# Designing a minibinder against an actinomycete nitroreductase

The site on this nitroreductase from Actinomycetes posed a mixed chemical problem. Its short helices presented leucines, a tryptophan and other nonpolar side chains, with positively charged arginines close by. A binder had to cover an oily surface while accommodating the charges around it.

Target sequence: MARRIPRWLARAPIPLYRHGLGRLLGRRLLMLEHRGRRSGLPRYVVLEVADREPGCLFIASGHGQDSQWFRNLRADPHVRVWTGPQRGVPARATVLTGEETRQRLEIYRRRHRRAAAALGRTLDIPELRDTGPLPADVDARLPLVRLDLGEG

Starting binder, 84 residues: QEFSWIKKFSPKKLKRILKEAKKHFKKNGKDMKSLKRIFRKFYRDLERFAKELKKSGDDEELLAMVEKRIRILRKFLKKIDDDQ

All structures and changes in binding were computed, and none was checked by experiment. Each step mutated the baseline, the best design up to that point. Mutations came in groups, so their individual effects could only be inferred. Below, residues belong to the binder unless marked as the target's.

## Step 1

Leu46Tyr, Phe49Val and Glu52Leu produced a large predicted loss. In helix 3, Phe49 had covered target Ile5, Pro6 and Leu9, whereas the smaller valine reached only the leucine. Tyr46 lost its predecessor's contact with target Leu9, and Leu52 merely grazed the surface. Thinner coverage of this nonpolar patch was a likely cause.

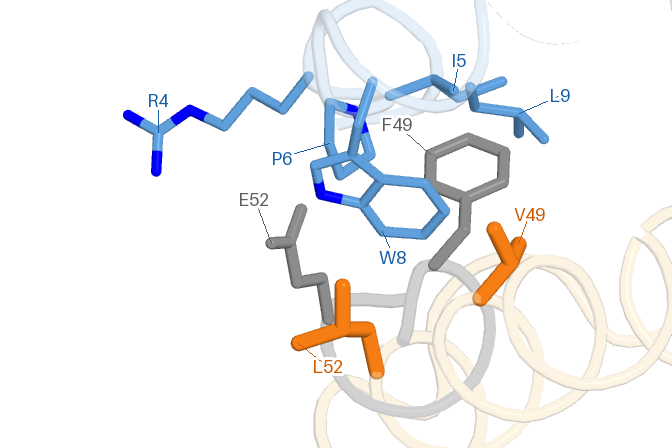
Phe49Val and Glu52Leu near target Ile5, Pro6 and Leu9, with old side chains gray, new ones orange and target residues blue. Each close-up shows one of several predicted models, with close polar atoms joined by dashes; some don't hold up in repeat predictions, and the text doesn't count them.

## Step 2

With Gln1Ser, Lys19Glu and Phe25Ala, computed binding went down. Shortening Phe25 in helix 2 removed its contact with target His19, and His24 and Lys30 lost their hydrogen bonds to that residue's backbone. A new bond from the Ser1 backbone to target Glu48 apparently did not compensate. Position 19 made no lasting contact in either form.

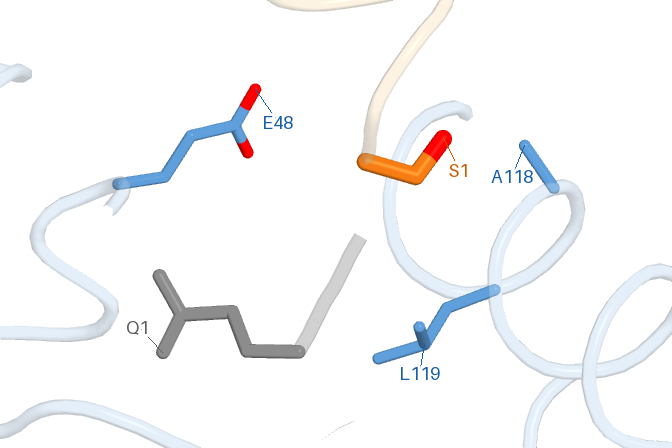
Gln1Ser near target Glu48, with the old binder laid onto the new pose.

## Step 3

Glu2Gln, Phe25Arg and Glu61Asp sent computed binding sharply down. The binder shifted, and the neutral Gln2 lacked the glutamate's hydrogen bond to target Thr122. Arg25 bonded to the backbone of target His19, but His24 and Lys30 stopped doing so. The shorter Asp61 no longer reached target Met1.

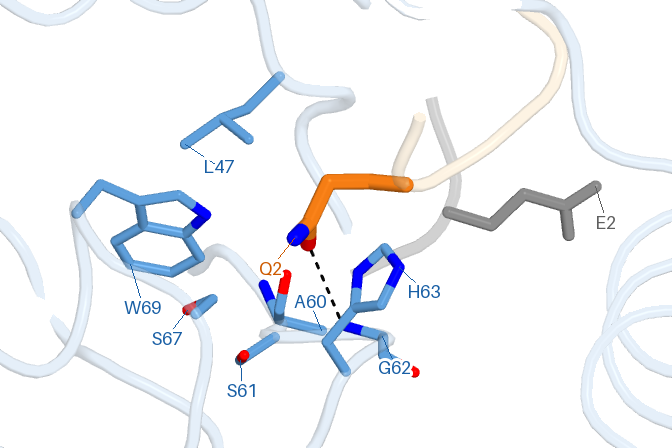
Glu2Gln near target Gly62, His63 and Trp69, with the old binder laid onto the new pose.

## Step 4

Phe25Ala, Lys30Ile and Gln84Glu brought a large predicted loss. Ala25 again lost touch with target His19, and isoleucine at loop position 30 had no side-chain donor to replace lysine's hydrogen bond there. His24 lost its bond too. Position 84 stayed off the interface, pointing to the other two mutations as likelier causes.

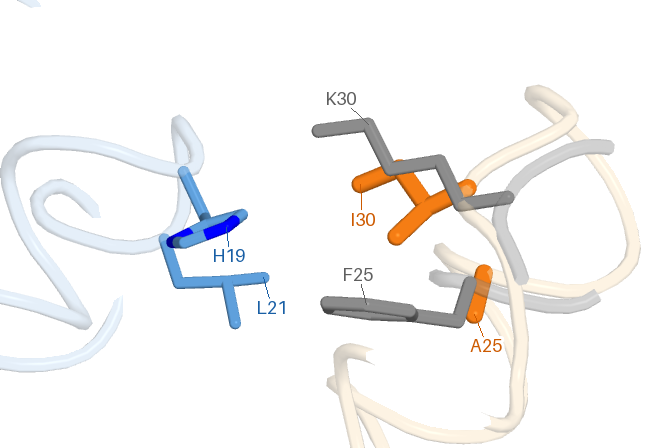
Lys30Ile and Phe25Ala near target His19 and Leu21.

## Step 5

Computed binding fell steeply with Glu2Leu, Arg16Lys and Ile17Ala. Leucine could not make the Glu2 hydrogen bond to target Thr122. Ala17 still touched target Leu24, which Arg16 had only brushed and Lys16 missed. In the shifted pose, Trp5 left target Ile5 and Ala10, and Lys30 approached target Arg87, a potentially repulsive pairing.

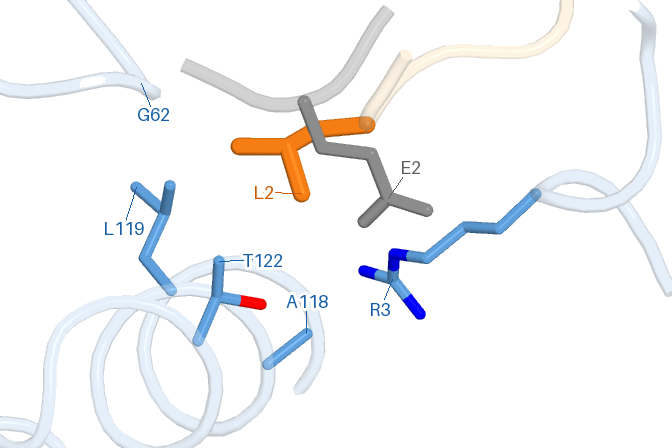
Glu2Leu near target Leu119 and Thr122.

## Step 6

Phe3Leu, Phe42Trp and Arg48Met left computed binding about level, and the baseline stayed. Leu3 settled against target Ile5, and Met48 lay on target Trp8 as arginine had. Trp42 traded target Leu9 for Leu16 and hydrogen-bonded to the backbone of target Ala12. Lost contacts, including that of Ile38 with target His19, may have offset these additions.

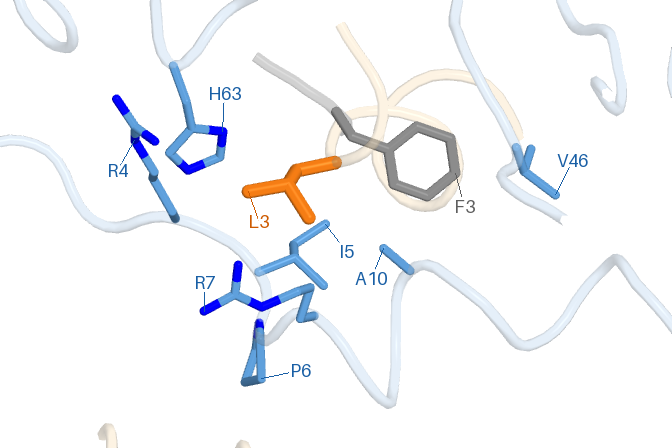
Phe3Leu near target Ile5 and Pro6.

## Step 7

A predicted loss followed Ile38Val, Phe49Tyr and Glu52Asp, all in helix 3. Valine, one carbon shorter, kept target Pro15 but lost target His19. Tyr49 retained all three of phenylalanine's partners, although its hydroxyl may have suited that nonpolar patch poorly. Position 52 remained marginal, and Phe42 slipped off target Leu9.

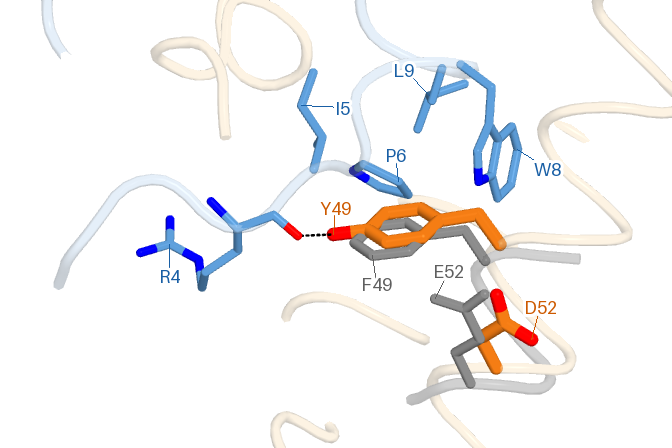
Phe49Tyr and Glu52Asp near target Ile5, Pro6, Trp8 and Leu9.

## Step 8

Phe25Leu, Phe42Tyr and Asp45His lowered computed binding. Leu25 lost target His19, Tyr42 gave up target Leu9 while bonding to the backbone of target Ala12, and His45 stayed on target Trp8. The binder also moved, pulling Phe9 from target Leu25 and Ile17 from target Leu24, which plausibly cost useful hydrophobic burial.

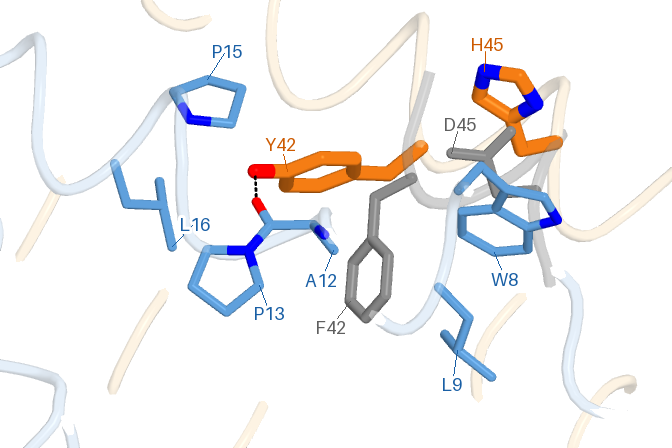
Phe42Tyr and Asp45His near target Trp8, Leu9 and Ala12.

## Step 9

With Gln1Ser, His24Ile and Leu46Phe, computed binding went up, and this design became the baseline. Ile24 exchanged histidine's hydrogen bond to target His19 for contact with target Leu24, while keeping target Leu21. As the pose shifted, Ala21 and Phe25 also met target Leu21. Ser1 barely engaged the target, and Phe46 lacked the old contact with target Leu9. Better coverage of the leucines may explain the gain, which showed that the hydrogen bonds to target His19 were dispensable in the model.

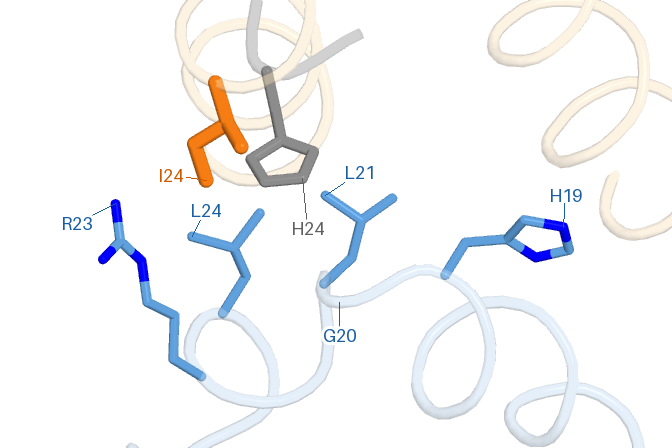
His24Ile near target His19, Leu21 and Leu24.

## Step 10

Ile24Val, Asp45Asn and Asp59Pro gave a predicted loss. The smaller Val24 held target Leu21 but not Leu24, and Asn45 touched target Trp8 instead of Ala12. Proline at loop position 59 removed a salt bridge to target Arg3. Losing two acids may also have weakened attraction to this arginine-rich region.

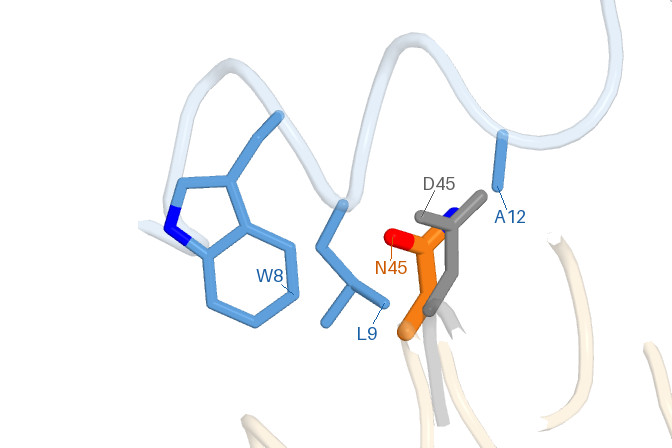
Asp45Asn near target Trp8, Leu9 and Ala12.

## Step 11

Ala21Gln, Phe25Gln and Phe42Asn gave a predicted gain and were carried into a new baseline. The polar replacements did little directly: Gln21 and Gln25 largely withdrew from target Leu21, and Asn42 only skimmed target Ala12 and Leu16, where phenylalanine had rested.

The binder repositioned, however. Glu2 gained a hydrogen bond to the backbone of target Ile5, Phe3 met target Arg3 and Ile5, and Phe46 now touched target Leu9. Removing two bulky rings may have allowed this fit, though the contacts did not establish the cause.

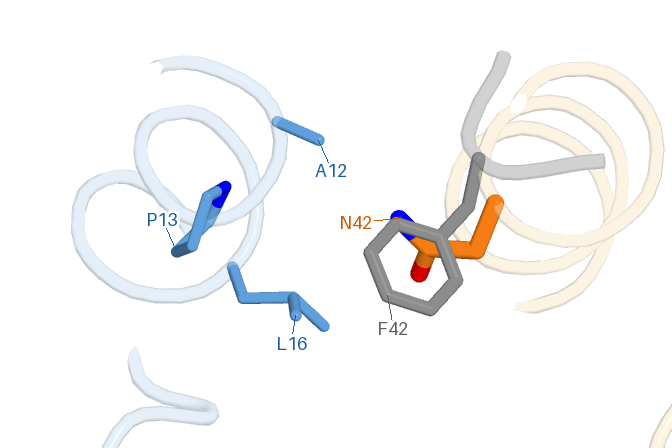
Phe42Asn near target Ala12, Pro13 and Leu16.

## Step 12

Phe3Leu, Ile17Met and Phe46Met caused a large predicted loss, leaving no reliable binding geometry. The original side chains had covered target Arg3 and Ile5, Leu24, and Leu9, respectively. All replacements were nonpolar, suggesting that shape mattered as well. Phe3Leu had been tolerated in step 6, but in another pose and with other mutations.

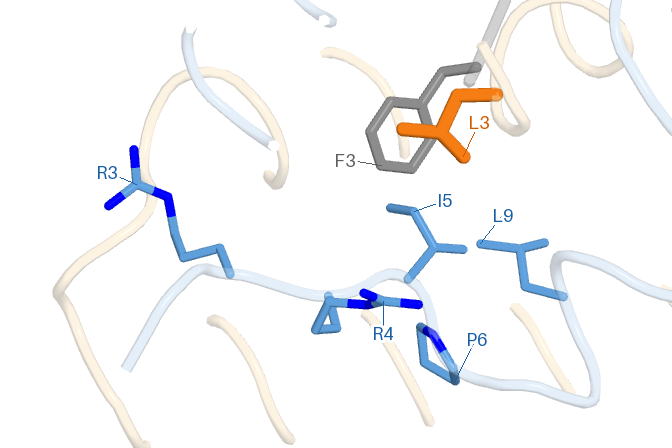
Phe3Leu near target Arg3 and Ile5.

## Step 13

Computed binding dropped sharply with Lys8Ile, Phe9Ile and Ile24Glu. Ile8 added target Leu24 to lysine's contact with target Leu25, but Ile9 lost the ring's hold on target Leu16 and Leu24. Trp5, Leu14 and Ile38 each lost a leucine partner too, suggesting a loosened hydrophobic cluster. Position 24, already disengaged in this baseline, stayed so.

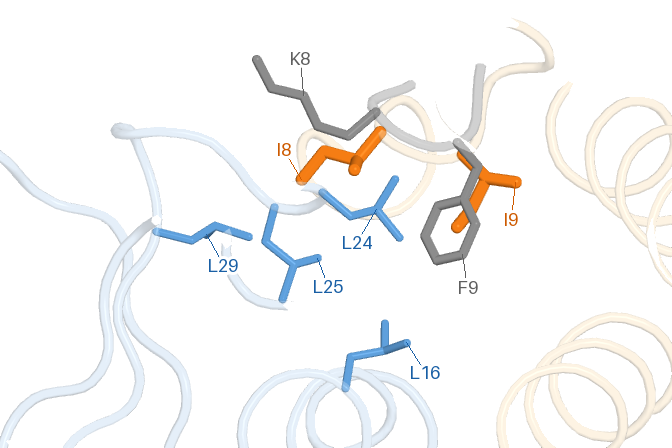
Lys8Ile and Phe9Ile near target Leu16, Leu24 and Leu25.

## Step 14

Ile6Asp, Phe46Asn and Phe49Leu led to a large predicted loss, and the binder could not be placed with confidence. All three original residues had bordered target Leu9, Ile6 only lightly, and Phe49 had also covered target Pro6 and Trp8. Two polar groups and a smaller hydrophobe probably made a poor cover for this patch.

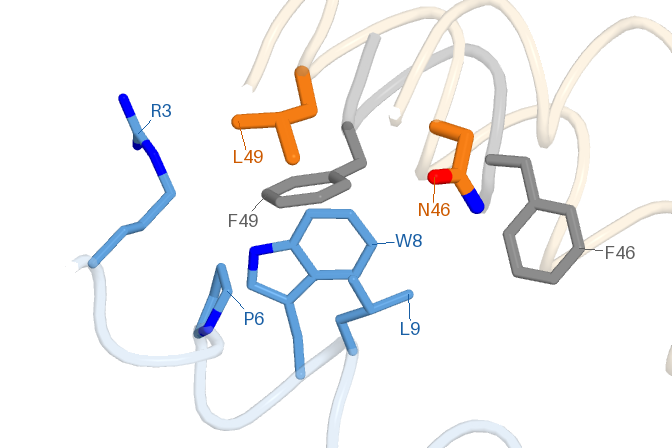
Phe49Leu and Phe46Asn near target Pro6, Trp8 and Leu9, with the variant laid onto the earlier pose.

## Step 15

For Phe3Leu, Leu14Ile and Phe46Asp, computed binding went far down and the pose became uncertain. Phe3 had rested on target Arg3 and Ile5, and Leu14 on target Leu24. The most drastic change was Asp46, which put a charge where a ring had met target Leu9 and would likely be costly to bury.

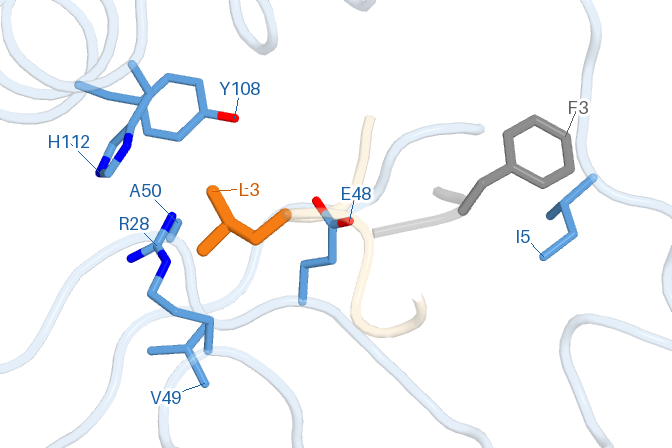
Phe3Leu near target Ile5 and Glu48, with the variant laid onto the earlier pose.

## Step 16

Glu20Pro, Phe39Gln and Ser56Gly produced a steep predicted loss, without a dependable model of the complex. They removed a salt bridge to target Arg23, a ring spanning target Leu16, Leu21 and Leu24, and a hydrogen bond to target Arg3. Proline and glycine may also have destabilized helices 2 and 3.

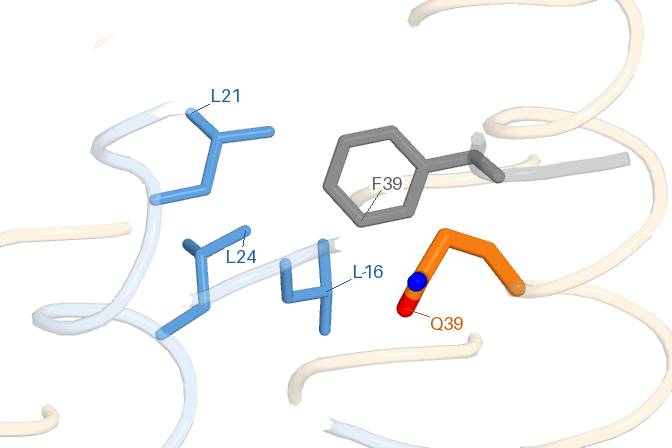
Phe39Gln near target Leu16, Leu21 and Leu24.

## Step 17

Asp45Leu, Glu52Val and Ser56Glu took computed binding down by a wide margin. Leu45 kept target Trp8 and added Ala12, Glu56 replaced a hydrogen bond to target Arg3 with a salt bridge, and position 52 remained peripheral. These seemingly favorable contacts did not explain the result.

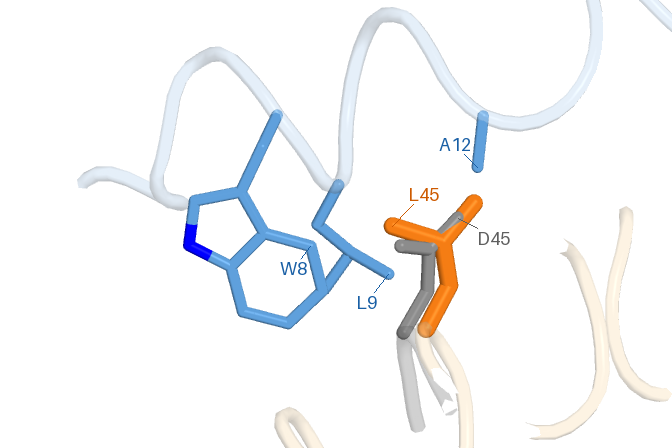
Asp45Leu near target Trp8, Leu9 and Ala12.

## Step 18

A large predicted loss accompanied Leu14Met, Asp45Asn and Arg48His, and no trustworthy pose emerged. Leu14 had touched target Leu24, while Asp45 and Arg48 had both lain against target Trp8. Three residues apart on helix 3, these opposite charges may have steadied each other beside the indole ring.

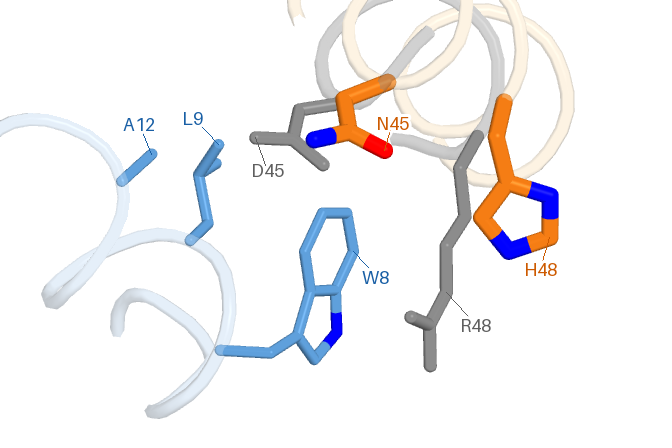
Asp45Asn and Arg48His near target Trp8, with the variant laid onto the earlier pose.

## Step 19

With Glu2Met, Phe3Val and Phe49Gly, computed binding fell heavily. Met2 found nonpolar contacts but lacked glutamate's salt bridge to target Arg4 and its bond to the backbone of target Ile5. Val3 moved from target Arg3 and Ile5 to Leu9. Gly49, having no side chain, uncovered target Pro6 and Leu9, and Arg48 left target Trp8. Both polar and nonpolar anchoring appeared to suffer.

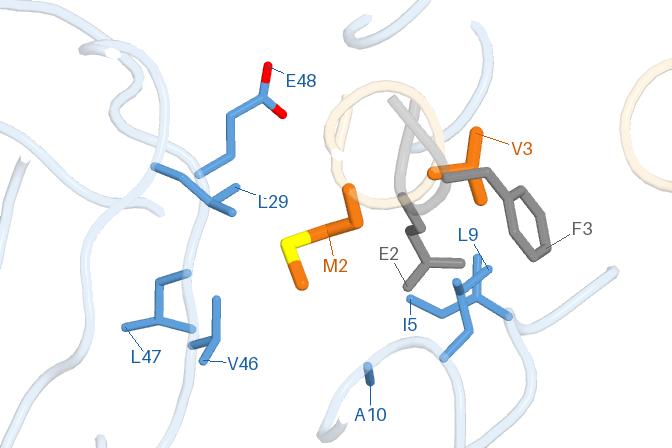
Glu2Met and Phe3Val near target Ile5, Leu9 and Glu48.

## The best design and what the target wanted

The step 11 design was the best overall, with a confidently modelled interface. It carried Gln1Ser, Ala21Gln, His24Ile, Phe25Gln, Phe42Asn and Leu46Phe.

Final binder: SEFSWIKKFSPKKLKRILKEQKKIQKKNGKDMKSLKRIFRKNYRDFERFAKELKKSGDDEELLAMVEKRIRILRKFLKKIDDDQ

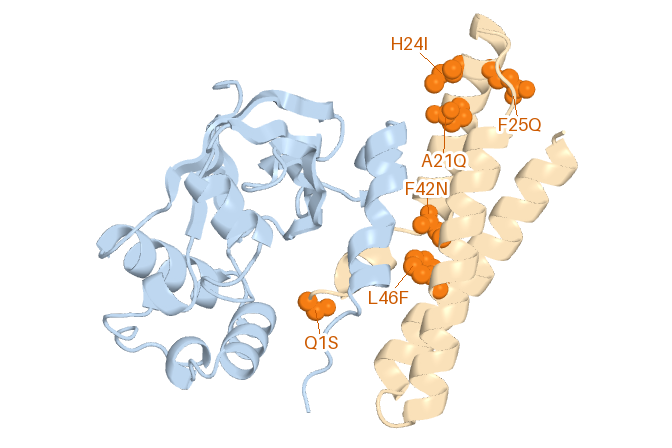
The final complex, with the target pale blue, the binder pale orange and side chains differing from the start as orange spheres.

The predictions favored large hydrophobic side chains over two patches. Phe3, Trp5, Phe46 and Phe49 covered the target's stretch from Ile5 to Pro13, with Asp45 and Arg48 beside target Trp8. Phe9, Leu14, Ile17, Ile38 and Phe39 covered target Leu16, Leu21 and Leu24 between them.

At the edges, the predictions favored acids facing arginines: Glu2 with target Arg4, Glu20 with target Arg23, and Asp58 and Asp59 with target Arg3. Small or moderate polar side chains were accepted at positions 21, 25 and 42 when introduced together.

Every variant that replaced Glu2, Asp45 or Phe49 lost computed binding, although none of those mutations was tested alone. The predictions also argued against polar residues at positions 39 and 46, helix breakers at contact positions, and assuming that extra contacts meant a better design.